# Mutating a nanobody against an SseB N-terminal domain-containing protein

The target was an SseB protein N-terminal domain-containing protein from Gemmataceae, possibly just one domain of it.

Target sequence: MSDEIQPFVVYRIDGAQMECALWQFKDGQKALAFFLSGDAATSFKESANLGPEWKIFCPAREALLQMLKGCHEAGIGYAVLDPDLERAKRIFNIQDILSAVAE

Starting nanobody: QVQLQESGGGLVQAGGSLRLSCAASGSNVRLGAMGWYRQAPGKEREFVAGISVRGSPDYADSVKGRFTISRDNDTVYLQMNSLKPEDTAVYYCAAWGTNRDRPFALTLYWGQGTQVTVSS

The two are predicted to dock like this:
């Protein structure tokens, strides 16, 4: 793989816990939100009025894989790349991502 | 609200073994993958081992073949064999989950940590 996307997430620390922001489809299902750039993540954070305790980081590859695994197993089956409040440009099935990486 | 309770840390001679346990409890929570991270003094916290709800394990390269992770519902275990001084660290239990009371958050929960010290 010559090009590897290292996406950004919007998160906050609440006590000893890290909370990563989810996005919601019109039917109520949730998705993990991630972004190609810090600017895209910042724009989303501002549009969603998430306040200053929410921050942006780019997880290393191993941390990202564990996050996706945890996300899927906690019942969140999709990730969306660069969503705004109403639409997502790209929608990913997390189980398909994890299956592909396991090869 | 989720609580992770670790046990089983301690002092052991190189080549020895320890078994860590972590029990998760909470209401309105769906837990997914669970696992162990460790942090040695002056270093960043690093992934050690993880295990899916279905019991599929994953290991950091530095511990493959020596550590075994297992899971019974929301209790996770780490059997640590052939311990080396380099394994000395605080070991943290971690779990990913969602909570009905926080519908827009995927949460990584952490335990308080348990000290593992391997003497040479």
């Amino acid at each position: 793989m010559s090009d590897e996307i290292q996406p950004f997430v919007v998160y906050r620390i609440d006590g000893a816990q890290m909370e990563c922001a989810l996005w919601q489809f019109k039917d109520g299902q949730k998705a993990l939100a991630f972004f190609l750039s810090g600017d895209a993540a910042t724009s989303f954070k501002e549009s969603a009025n998430l306040g200053p305790e929410w921050k942006i980081f780019c997880p290393a590859r191993e941390a990202l894989l564990q996050m996706l695994k945890g996300c899927h197993e906690a019942g969140i089956g999709y990730a969306v790349l660069d969503p705004d409040l109403e639409r997502a440009k790209r929608i990913f099935n997390i189980q398909d991502i994890l299956s592909a990486v396991a090869e | 609200q989720v609580q992770l309770q670790e046990s089983g840390g301690g002092l052991v001679q190189a080549g020895g073994s320890l078994r860590l346990s972590c029990a998760a409890s909470g209401s309105n929570v769906r837990l997914g993958a669970m696992g162990w991270y460790r942090q040695a003094p002056g270093k960043e916290r690093e992934f050690v081992a993880g295990i899916s709800v279905r019991g599929s394990p994953d290991y950091a390269d530095s511990v493959k073949g020596r550590f075994t992770i297992s899971r019974d519902n929301d209790t996770v275990y780490l059997q640590m064999n052939s311990l080396k001084p380099e394994d000395t660290a605080v070991y943290y239990c971690a779990a990913w989950g969602t909570n009905r009371d926080r519908p827009f958050a995927l949460t990584l929960y952490w335990g308080q940590g348990t000290q593992v010290t391997v003497s040479s």

The site combined a strand edge, around target M18 to L22, with a helical face running from target E62 to A74. The nanobody's CDR3 paired with the strand through backbone hydrogen bonds, while CDR1 and CDR2 met the helix. Numbering is sequential along each chain rather than by an antibody scheme.

All structures and binding effects here came from computation, not experiment. Every mutation was in the binder, and each variant was compared with its parent, the best design up to that point.

## 1. L31F, R102S and Y109W

For the L31F/R102S/Y109W variant, the interface with the target was predicted to be far weaker. In the parent, L31 in CDR1 grazed target E73, and Y109 in CDR3 lay against target Q17. R102, also in CDR3, formed salt bridges with target D14 and E19, despite the like charge of target R12 nearby. Serine cannot form such bridges, but the variant had no reliable pose and no single mutation could be blamed.

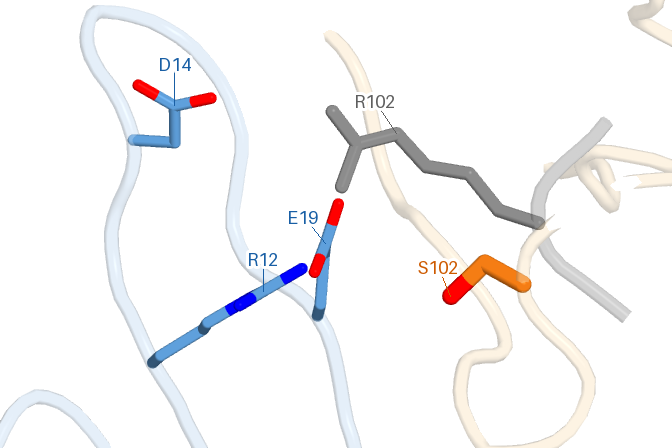
R102S with target R12, D14 and E19; close-ups show the old side chain in gray, the new one in orange and target residues in blue. Only one of the repeated predictions is pictured each time, with dashes for its possible hydrogen bonds; a bond that most other predictions lack is treated as absent in the text.

## 2. T98V

The T98V variant was predicted to bind much worse. T98 in CDR3 had hydrogen-bonded to the backbone of target A74 and rested on target I76. Valine has nearly the same shape but lacks the hydroxyl, which may have mattered at the interface or within the loop. The variant could not be placed with confidence.

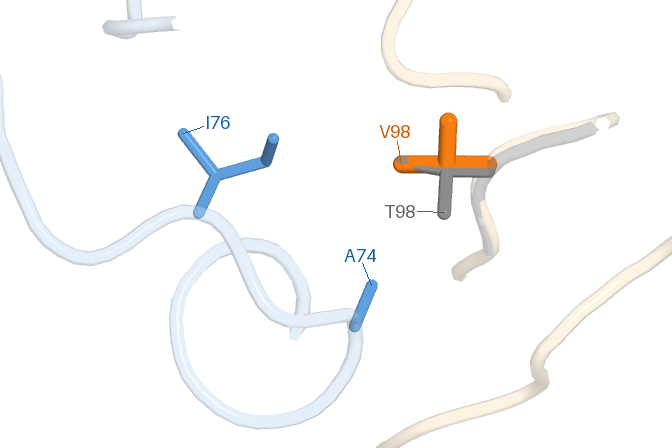
T98V with target A74 and I76.

## 3. A33V

Modeling suggested that, upon A33V, the binder gained affinity. This CDR1 position kept its backbone hydrogen bond to target E73 and added packing against target K69 and G70. Glycine leaves a hollow on a helix surface, which valine's extra methyl groups plausibly helped fill. Binder W96 gained contact with target C20 but lost a hydrogen bond to the backbone of target Q66. This variant became the parent.

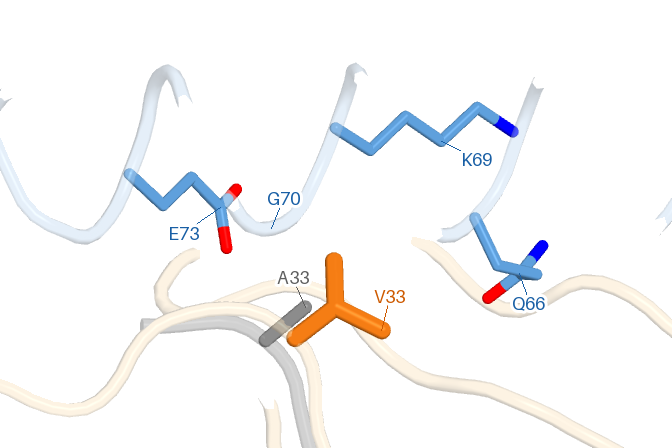
A33V with target Q66, K69, G70 and E73.

## 4. G97V

With G97V, the modeled interface was far weaker, and no dependable pose emerged. G97 in CDR3 had only brushed target A74, so lost contacts did not explain the result. The loop may have needed glycine's small size or its unusual backbone freedom.

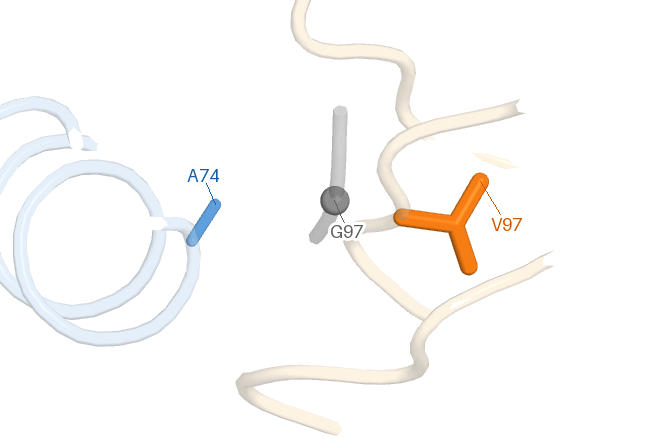
G97V with target A74.

## 5. Y109E

The Y109E variant was expected to bind far less well. Tyrosine had offered target Q17 a broad aromatic surface, whereas glutamate brought a negative charge near a strand that already carried target E19. Either difference could have hurt, but the pose was too uncertain to tell.

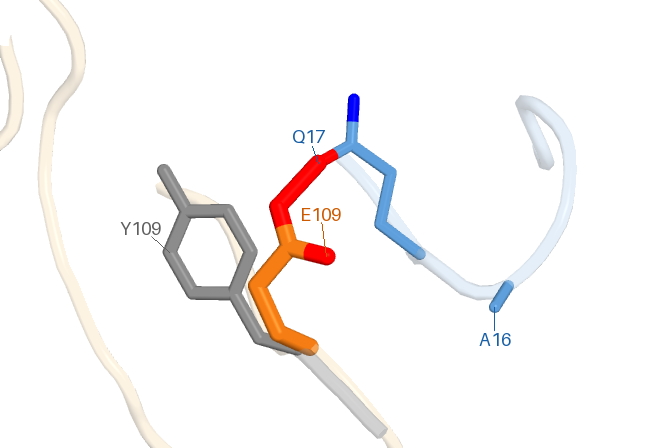
Y109E with target A16 and Q17.

## 6. T98D

Upon T98D, the binder lost much of its predicted affinity and had no trustworthy pose. In this parent, T98 packed against target A74 and I76 and hydrogen-bonded to the A74 backbone. Aspartate cannot ordinarily donate a hydrogen bond, and its charge suits nonpolar neighbors poorly. Like valine, it lacks threonine's hydroxyl.

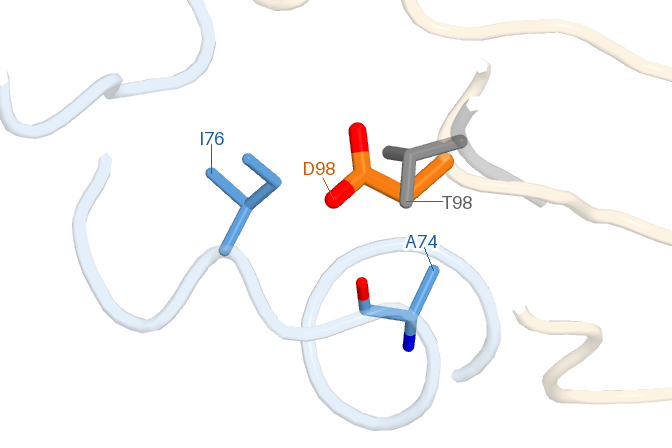
T98D with target A74 and I76, the variant laid onto the earlier design's pose.

## 7. L108F

For the L108F variant, the computed interface was stronger. Both residues at this CDR3 position paired with the backbone of target M18 and packed against it, and methionine suits either hydrophobic partner. The gain may have arisen nearby: binder W110 formed a backbone hydrogen bond with target A16, and binder L106 reached target I76. Other contacts disappeared, including the salt bridge from binder R102 to target D14. The mutation was carried forward.

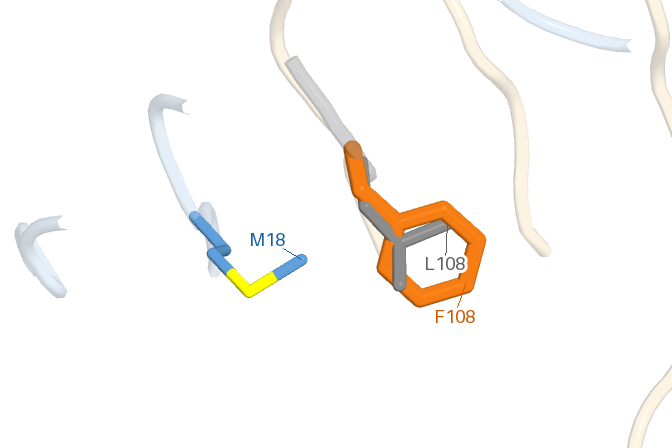
L108F with target M18.

## 8. A105V

The A105V variant was predicted to bind worse. A105 in CDR3 had rested on target E19; valine kept that contact and also reached target W54, while binder W96 gained packing on target M18. These added contacts did not explain the decline, and the parent was kept.

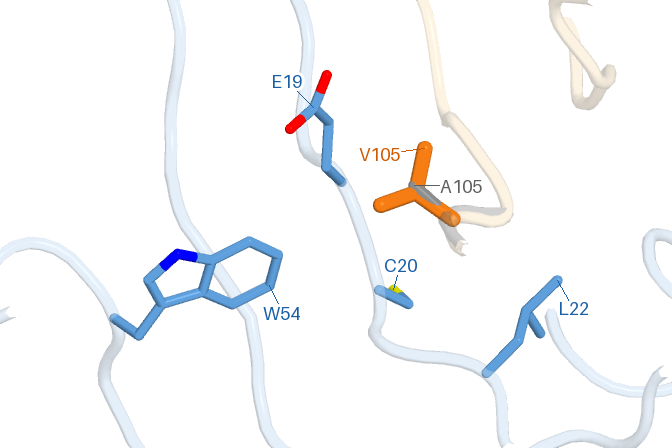
A105V with target E19, C20, L22 and W54.

## 9. G32T

Modeling suggested that G32T raised affinity. Glycine at this CDR1 position had hardly met target E73. Threonine hydrogen-bonded to the backbone of target G70 and packed against target G70, E73 and A74. Its hydroxyl and methyl group probably suited a surface offering both exposed backbone and small nonpolar patches. Binder R30 also gained hydrogen bonds to the backbone of target E73 and A74, although W96 lost the one it had regained to target Q66. This became the new parent.

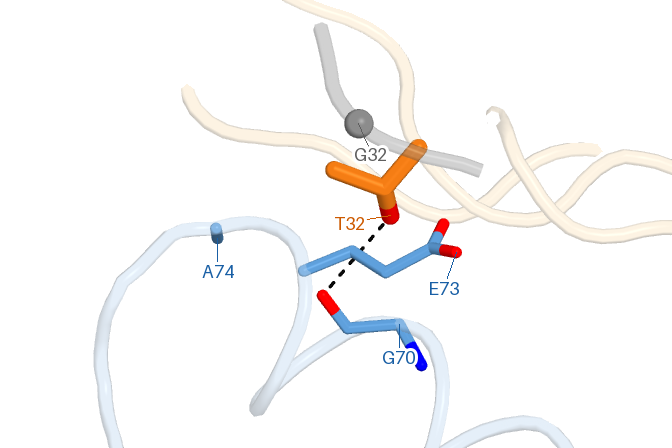
G32T with target G70, E73 and A74.

## 10. A105V on the T32 parent

This time, A105V left the modeled interface about as strong as before. Valine lay against target E19 just as alanine had, without reaching target W54. The contrast with variant 8 suggested that its effect depended on the rest of the binder. The parent did not change.

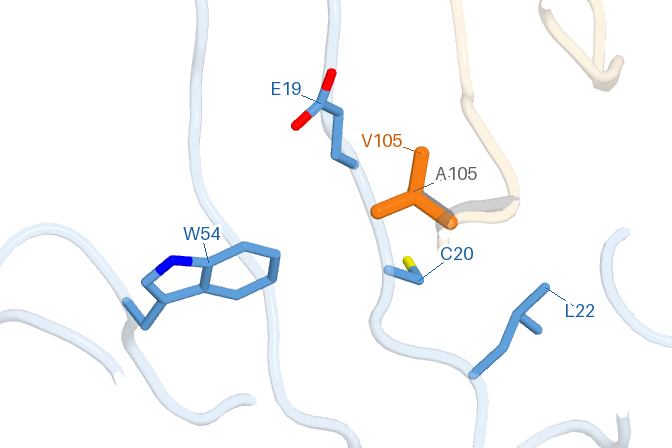
A105V with target E19, C20, L22 and W54.

## 11. R54Q, F104H and T107S

The R54Q/F104H/T107S variant was expected to bind less well. Position 54 in CDR2 stayed marginal to target E73. In CDR3, H104 still packed against target K30 but lacked the backbone hydrogen bond F104 had made with target L22. S107, a methyl group shorter than threonine, no longer packed on target Q17. Binder R30 and T32 also lost helix contacts. Looser strand pairing was a plausible cause, though no mutation was isolated.

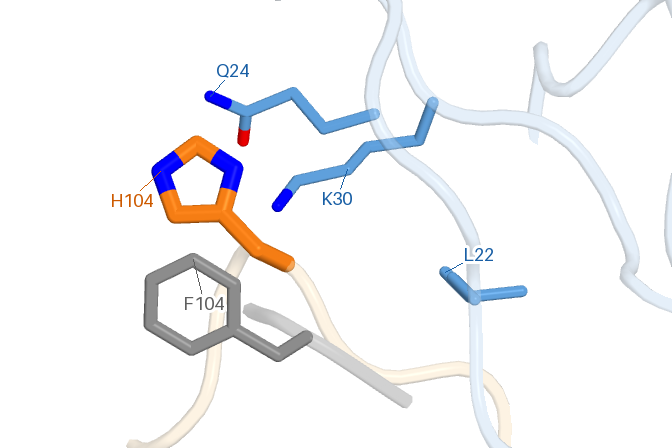
F104H with target L22, Q24 and K30.

## 12. T98G

Upon T98G, predicted affinity fell sharply, and the binder's placement became unreliable. In this parent T98 only skimmed target A74, so its earlier hydrogen bond could not be the whole story. With valine, aspartate and glycine all faring badly, threonine may also have helped shape CDR3.

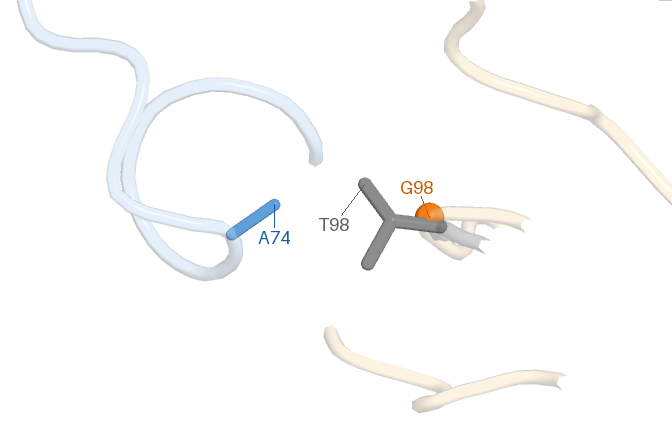
T98G with target A74.

## 13. W96D, T107D and Y109H

For the W96D/T107D/Y109H variant, the predicted interface was much weaker. W96 in CDR3 had bridged strand and helix, packing against target M18, C20, Q66 and M67. The binder now adopted a different pose, with D96 forming a salt bridge to target R90, while D107 and H109 made no lasting contact in place of those with target Q17. Putting a charge on a largely hydrophobic patch was probably costly, but the three mutations could not be separated.

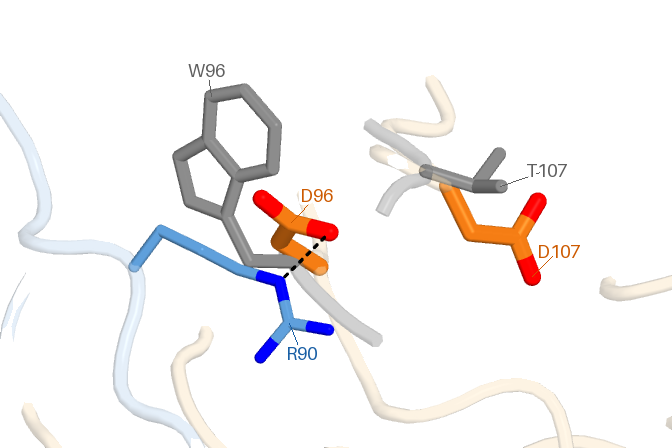
W96D and T107D with target R90, the old binder laid onto the new pose.

## 14. T32G, A105V and F108L

The T32G/A105V/F108L variant bound worse in the model. V105 and L108 kept their predecessors' contacts with target E19 and M18, though binder W110 lost packing on the strand. G32 gave up the hydrogen bond to target G70 and the snug helix contact. That loss was consistent with variant 9, but was not tested alone here.

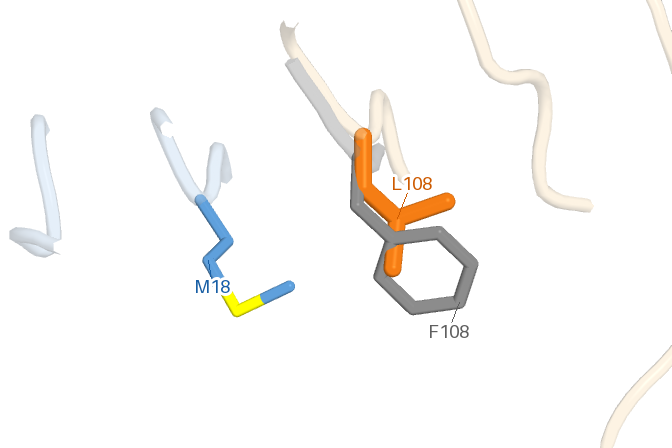
F108L with target M18.

## 15. P103L

Modeling suggested a large loss of affinity upon P103L. P103 in CDR3 had made only glancing contact with target L22 and K30, and leucine made no consistent contact. Next door, binder F104 lost its backbone hydrogen bond to target L22. Proline's rigid ring may have held the loop in register with the strand.

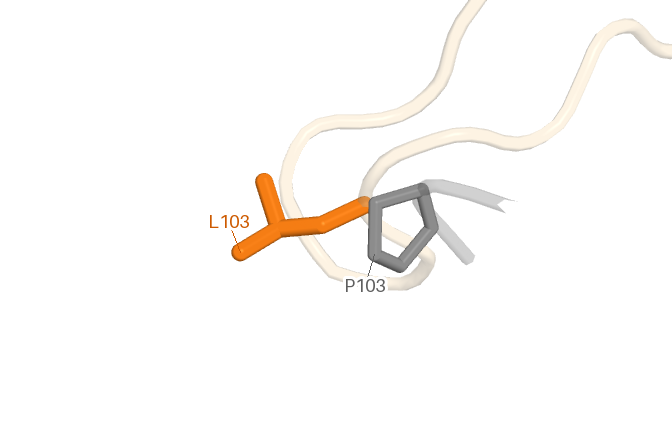
P103L, with no target residue close enough to be drawn.

## 16. S52T, L106H and F108L

With S52T, L106H and F108L, the computed interface was far weaker and no credible pose remained. S52 in CDR2 had scarcely reached target E73, and F108 had paired with target M18. L106 had paired with the backbone of target C20 and packed against target C71. Leucine had been tolerated at 108, so polar histidine in the hydrophobic spot at 106 was a reasonable but unproven suspect.

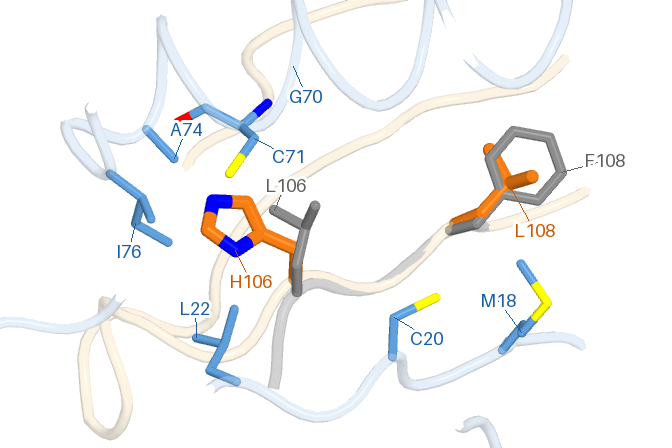
L106H and F108L with target M18, C20, L22, G70, C71, A74 and I76, the variant laid onto the earlier design's pose.

## 17. R54S, A105V and F108L

The R54S/A105V/F108L variant was predicted to bind better. S54, like arginine, stayed at the fringe of target E73, and L108 preserved the contacts with target M18. V105 packed against target C20 as well as E19, and binder F104 regained target Q24, while W96 and W110 lost some packing. Variant 14 shared two of these mutations, so retaining T32, introducing S54 or both apparently made the difference. All three mutations were carried forward.

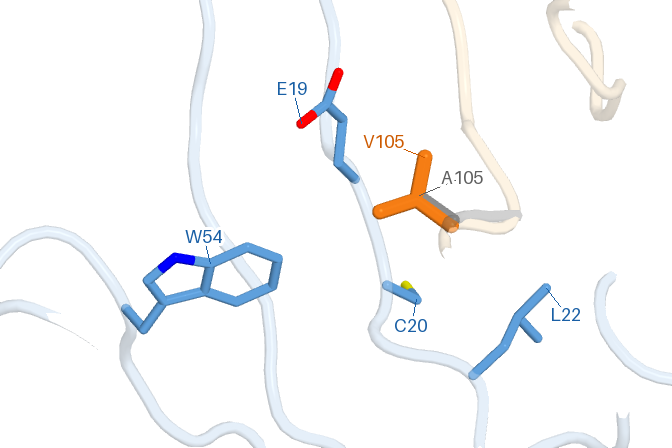
A105V with target E19, C20, L22 and W54.

## 18. V53H

Upon V53H, the binder lost predicted affinity. V53 in CDR2 had packed against target E73 and hydrogen-bonded to it through its backbone. Histidine lost both interactions, perhaps because its ring could not sit as close. A new hydrogen bond from binder S52 to target E73 apparently did not compensate.

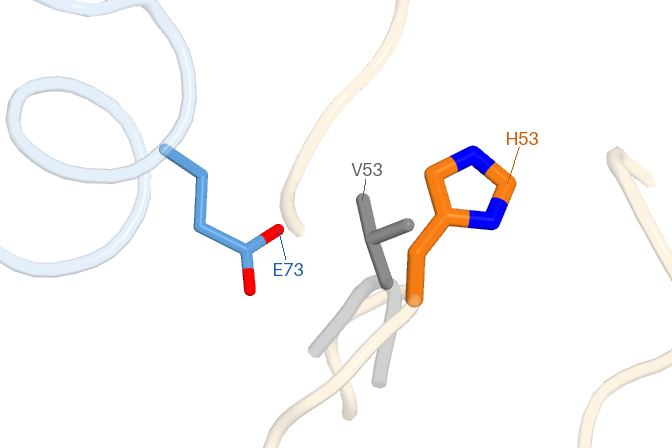
V53H with target E73.

## 19. I51T, P103A and T107N

For the I51T/P103A/T107N variant, the modeled interface was much weaker, with no well-defined pose. I51 in CDR2 had lightly touched target Q66, P103 had grazed target L22 and K30, and T107 had packed against target Q17. Losing the proline echoed variant 15, but any of the three mutations could have contributed.

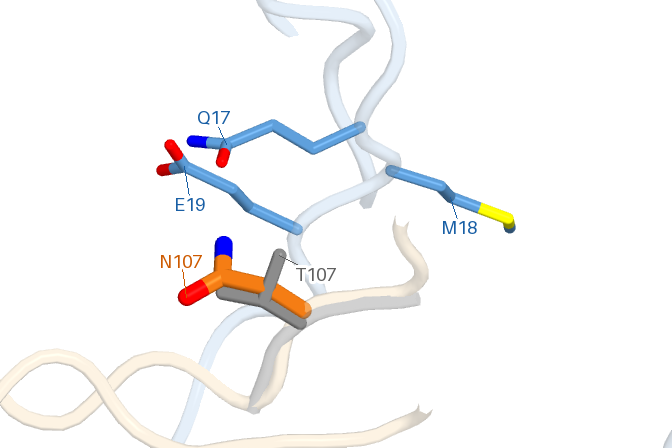
T107N with target Q17, M18 and E19.

## What this target wants from a binder

Variant 17 was the best design overall. It differed from the start by G32T, A33V, R54S and A105V, and was predicted to bind far better, with a confidently modeled interface.

Final nanobody: QVQLQESGGGLVQAGGSLRLSCAASGSNVRLTVMGWYRQAPGKEREFVAGISVSGSPDYADSVKGRFTISRDNDTVYLQMNSLKPEDTAVYYCAAWGTNRDRPFVLTLYWGQGTQVTVSS

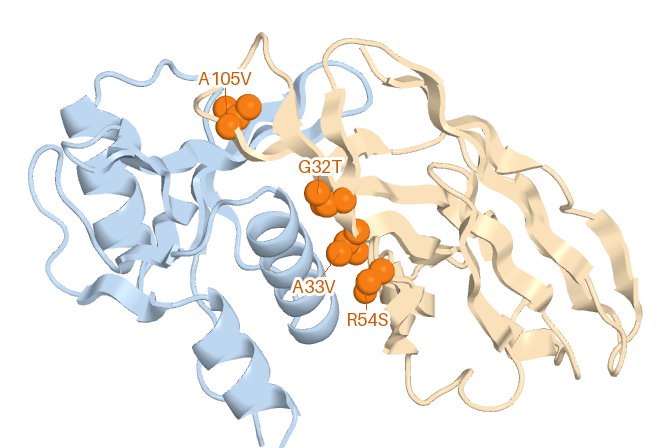
The whole final complex, with the target pale blue, the binder pale orange and side chains that differ from the start as orange spheres.

Along the strand, the predictions favored backbone pairing of binder F104, L106, L108 and W110 with target L22, C20, M18 and A16. The best design kept hydrophobic side chains at binder 96 and 106, between strand and helix, along with T107 and Y109 against target Q17 and R102 opposite target E19. Binder 108 accepted leucine or phenylalanine, and the value of valine at 105 depended on context.

On the helix, the predictions favored compact, branched side chains: binder T32 and V33 around target G70, and V53 against target E73. Binder R30 bonded to the helix backbone, F47 packed against target E62 and Q66, and D58 engaged target Q66 and K69.

The predictions argued against bulk at binder 97, glutamate at 109, histidine at 53 and replacing T98 or P103. Less directly, they disfavored polar or charged replacements at 96 and 106. Even CDR3 residues that hardly touched the target appeared worth preserving, probably because they shaped the loop that did.